User: A lone loop asparagine stands out in an otherwise helical site on this target, a histidine-containing phosphotransfer protein from Pentapetalae.

The target sequence is: MNSNQLQHQVLYMRRSLFDQGYLDSEQLIQLEDLQDDANPNFVEEVVSLFYSDSARLIQNIEQTLSNRPVDFSRLDDILHQFKGSCSSIGAKKVKDACSQFREYCNAGNAEGCSRSFQLIKQEYETLRRRLESYFQMVKQAKAA

The starting nanobody, numbered sequentially along its chain, is: EVQLVESGGGLVQAGGSLRLSCVASGIDIGDSNFAWYRQPPGNERDWVATILGLLSFDADSVKGRFTVSRDNAKNTLYLQMNSLEPEDTATYYCWDPKRKIWGQGTLVTVSS

How should I read the outcomes?

Advisor: All structures and binding outcomes here come from computation, and none is measured. Each round is compared with the working design, the best so far.

User: What does N to H at binder position 33, in CDR1, do?

Advisor: It is predicted to impair binding. Neither version docks reliably, so contacts cannot explain why. N33 stays.

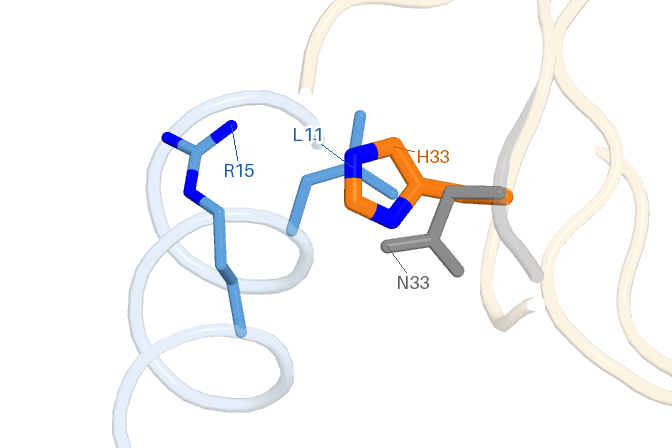
N to H at position 33 near target L11 and R15, the old binder overlaid on the new pose, with the old side chain gray, the new orange and target residues blue. Each close-up shows one of several predicted models, with close polar atoms joined by dashes; the text counts only contacts that most of the models share.

User: And G to V at position 53, in CDR2?

Advisor: This is also predicted to impair binding. The binder's placement remains uncertain, leaving no structural explanation, and G53 stays.

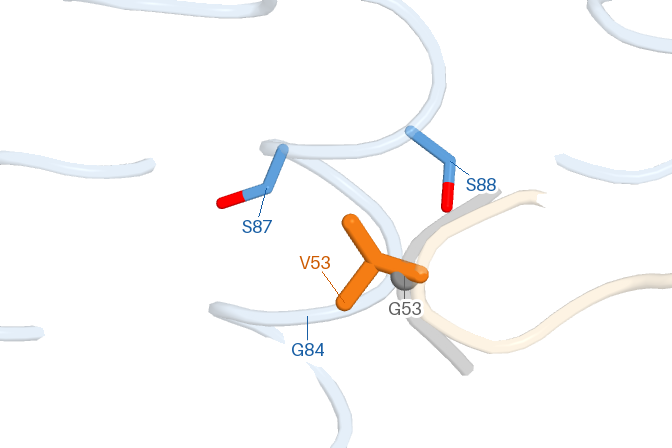
G to V at position 53, with target G84, S87 and S88.

User: What about L to G at position 54, in CDR2, together with P to V at position 97, in CDR3?

Advisor: The pair is predicted to improve binding greatly, and a well-defined complex emerges. The backbone of binder G54 hydrogen-bonds to target S88 and the backbone of target G84, while V97 rests against target Q30 and L34. Glycine may let the loop approach the helix, and valine may supply a fitting nonpolar surface, but their effects cannot be separated. Both enter the working design.

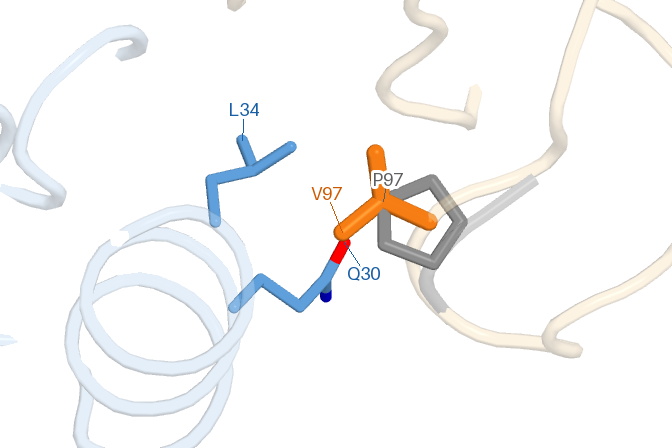
P to V at position 97, with target Q30 and L34.

User: How does K to T at position 100, in CDR3, fare?

Advisor: It is predicted to impair binding severely. Binder K100 forms a salt bridge with target D33, and with threonine the complex loses its defined arrangement. A short, neutral side chain presumably cannot replace lysine's reach and charge, so K100 stays.

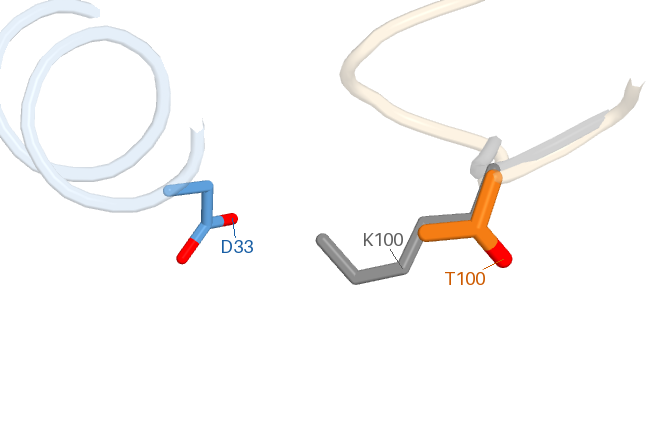
K to T at position 100, overlaid on the earlier pose, with target D33.

User: And S to T at position 56, in CDR2?

Advisor: Predicted binding is essentially unchanged. Serine makes no lasting contact and threonine only grazes target L49, so the added methyl seems to offer little. S56 stays.

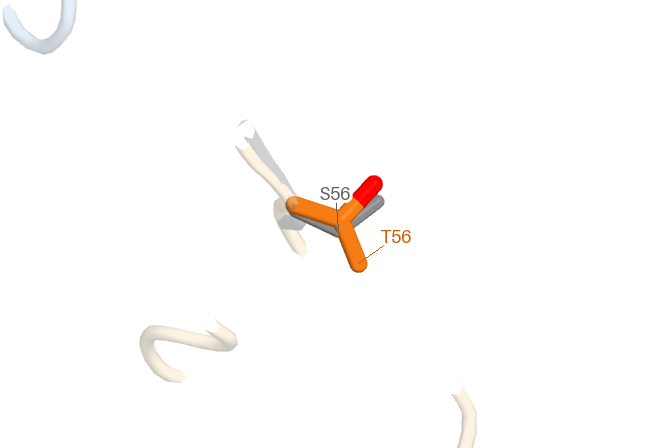
S to T at position 56, with no target residue close enough to draw.

User: What happens with G to T at position 53?

Advisor: This replacement is predicted to improve binding and is kept. Glycine only brushes target G84, S87 and S88, whereas threonine settles against S87. Binder L55 gains contact with target F50 and D53, and binder F57 with target E45, while binder L52 loses target F42 and V46 and its backbone hydrogen bond to S88. The loop appears to reseat itself. Similarly sized valine fares poorly in the starting design, so either threonine's hydroxyl or the changed surroundings may matter.

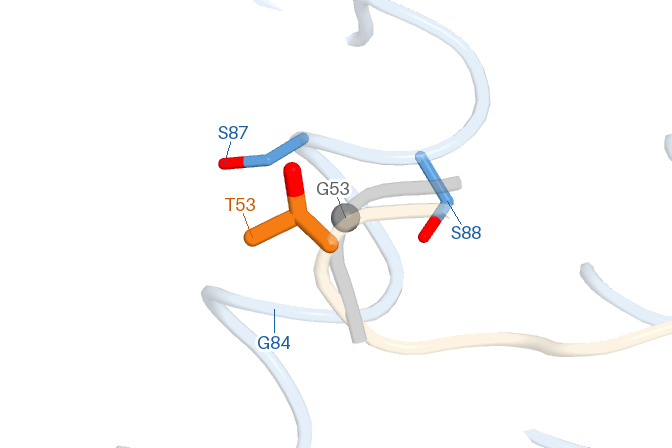
G to T at position 53, with target G84, S87 and S88.

User: What about N to W at position 33?

Advisor: Tryptophan is predicted to impair binding sharply. Binder N33 hydrogen-bonds to target Q27 and Q30, whereas the variant has no dependable placement. The indole is probably too bulky for a spot that suits a small amide. N33 stays.

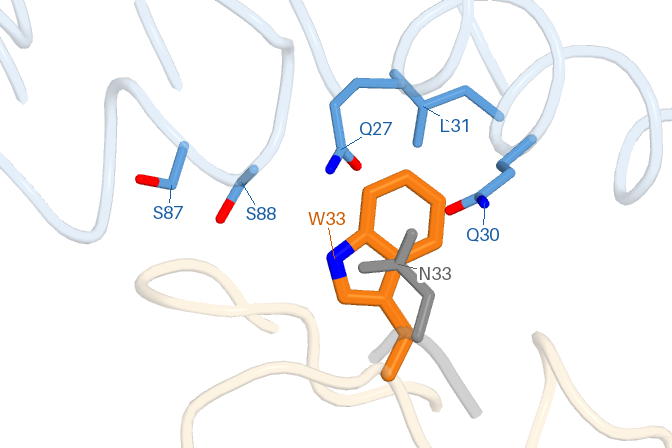
N to W at position 33, with target Q27, Q30 and L31.

User: And L to S at position 52, in CDR2?

Advisor: It is predicted to impair binding greatly. Leucine lies against target L31 and S88, and with serine the docking becomes uncertain. A small polar group likely leaves that space unfilled. L52 stays.

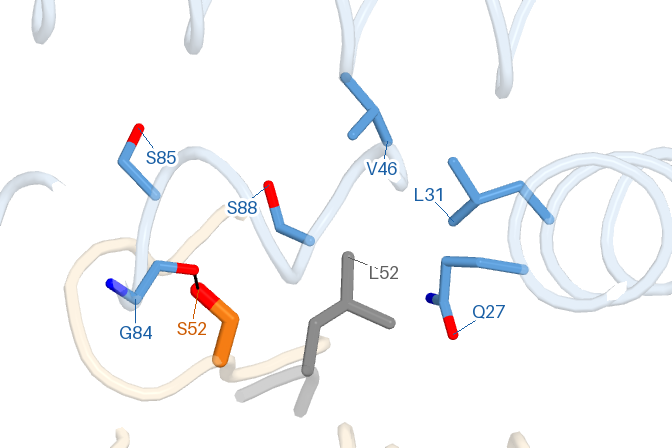
L to S at position 52, with target L31, V46 and S88.

User: How about L to D at position 52?

Advisor: Aspartate, too, is predicted to impair binding greatly, again leaving no reliable pose. Burying a charge beside target L31 would be costly, and both replacements suggest a need for nonpolar bulk. The working design keeps leucine.

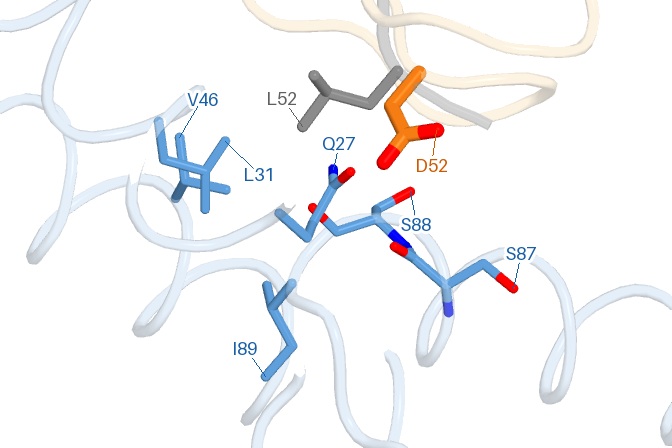
L to D at position 52, overlaid on the earlier pose, with target L31, V46 and S88.

User: What does S to E at position 32, in CDR1, do?

Advisor: It is predicted to improve binding, and E32 is carried forward. Neither residue touches the target consistently, so the contacts do not explain the gain.

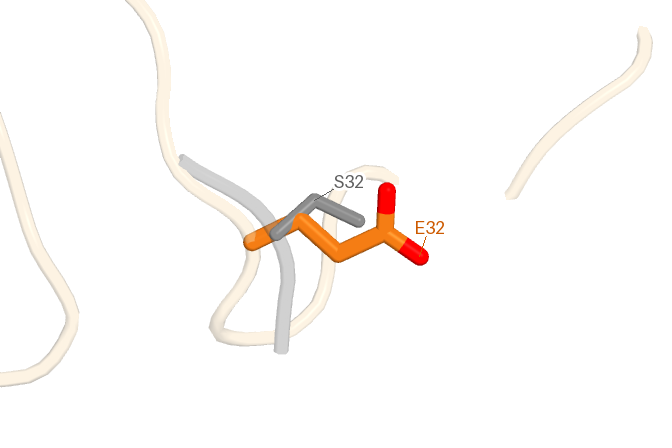
S to E at position 32, with no target residue close enough to draw.

User: And N to F at position 33?

Advisor: Binding is predicted to be heavily impaired. Phenylalanine lies against target Q27, Q30, L31 and S88 but gives up asparagine's hydrogen bonds. Binder T53 trades its packing on target S87 for hydrogen bonds to G84 and S88, and binder G54 loses its backbone bond to target G84. The ring seems to disturb CDR2 as well, and N33 stays.

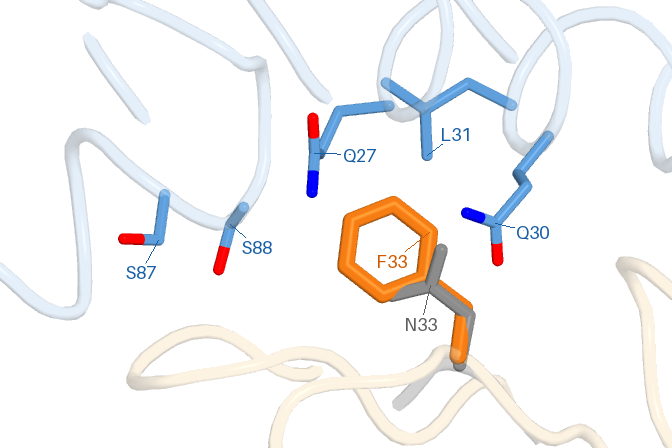
N to F at position 33, with target Q27, Q30, L31 and S88.

User: What about N to H at position 33 with L to Q at position 55, in CDR2?

Advisor: Together they are predicted to impair binding severely, and neither is kept. Histidine preserves the hydrogen bonds to target Q27 and Q30 and touches S88. Binder L55 covers target L49, F50, D53, S85 and S88, whereas glutamine only meets L49 and hydrogen-bonds to S88. Binder W47 also loses target F42, despite new contacts elsewhere. Lost leucine packing is a plausible cause, but histidine alone is unfavorable in the starting design, so either may contribute.

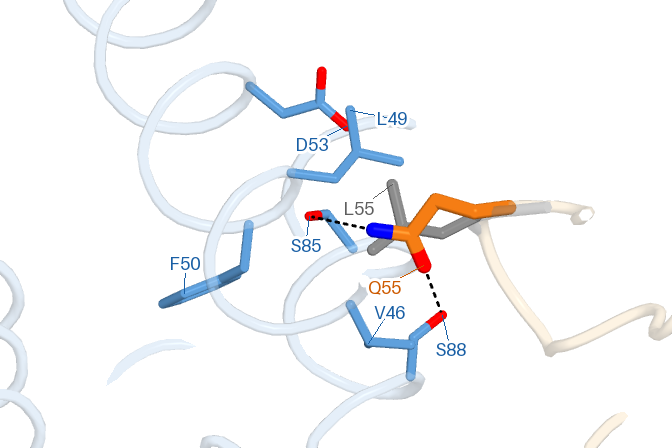
L to Q at position 55, with target L49, F50, D53, S85 and S88.

User: How does F to L at position 57, in CDR2, fare?

Advisor: Leucine is predicted to improve binding and joins the working design. It retains phenylalanine's contacts with target F42, E45 and V46 and adds L49, while binder L52 regains target V46. The branched side chain may fit this helical face better than a flat ring.

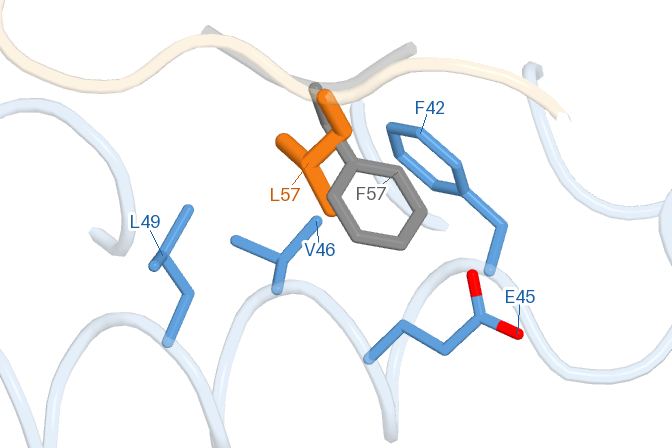
F to L at position 57, with target F42, E45, V46 and L49.

User: And L to G at position 57?

Advisor: This is predicted to impair binding greatly. Glycine holds none of leucine's contacts with target F42, E45, V46 and L49. Binder T50 reaches target L34 and binder T53 rearranges its hydrogen bonds, but that apparently cannot offset uncovering a largely nonpolar patch. L57 stays.

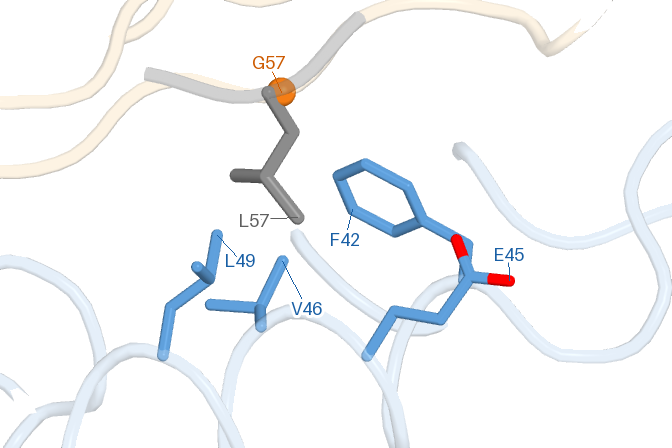
L to G at position 57, with target F42, E45, V46 and L49.

User: What about G to N at position 54 with V to Y at position 97?

Advisor: The combination is predicted to impair binding sharply. Binder N54 keeps the backbone bond to target S88, hydrogen-bonds to the backbone of Q81 and touches G84, but the backbone pairing with G84 disappears. Tyrosine meets target Q30 and L34, as valine does. Binder L55, L57 and W95 lose target S85, V46 and L34, respectively. Added bulk may pry the surfaces apart, though neither replacement can be singled out. Both are dropped.

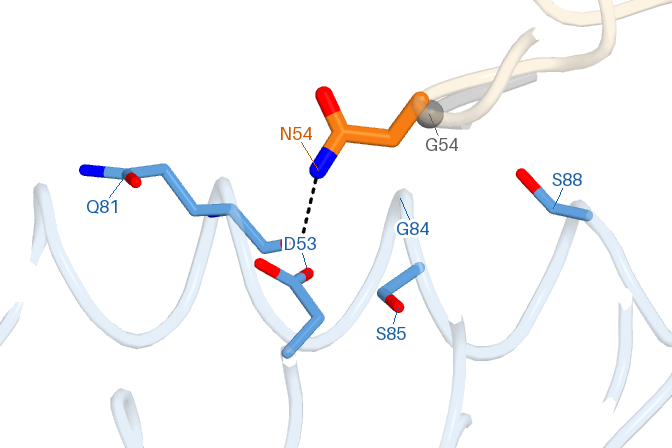
G to N at position 54, with target Q81, G84 and S88.

User: Which design is best overall?

Advisor: The one carrying E32, T53, G54, L57 and V97, which is predicted to bind far better than the start, with a confidently modelled interface.

Its sequence is: EVQLVESGGGLVQAGGSLRLSCVASGIDIGDENFAWYRQPPGNERDWVATILTGLSLDADSVKGRFTVSRDNAKNTLYLQMNSLEPEDTATYYCWDVKRKIWGQGTLVTVSS

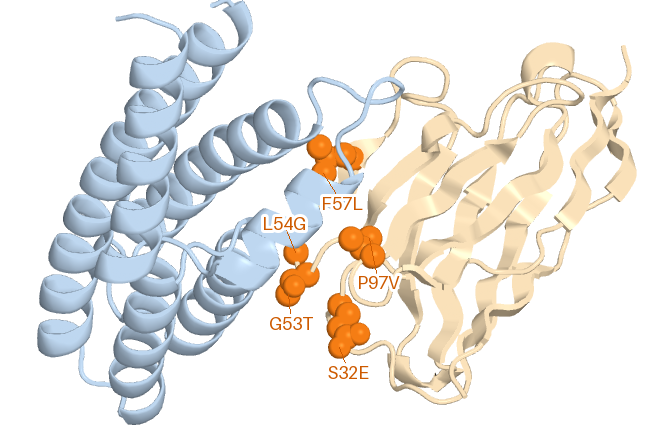
The whole final complex, target pale blue and binder pale orange, with side chains that differ from the start as orange spheres.

User: What does this target want from a binder?

Advisor: The predictions favor a nonpolar CDR2 core, with leucines at binder positions 52, 55 and 57 covering target L31, F42, V46, L49 and F50. Beside it, they favor threonine at 53 and glycine at 54, close against target G84, S87 and S88. Binder V97 and W95 cover target L34, and binder W47 and T50 meet target F42, though none is varied alone. The preferred polar partners are a small amide at binder position 33 for target Q27 and Q30, and lysine at 100 for target D33. Glutamate at 32 is favored for unclear reasons.

On the binder, the predictions argue against rings at 33, small polar or acidic residues at 52, removing the side chain at 57, losing the charge at 100, and enlarging 54 and 97 together.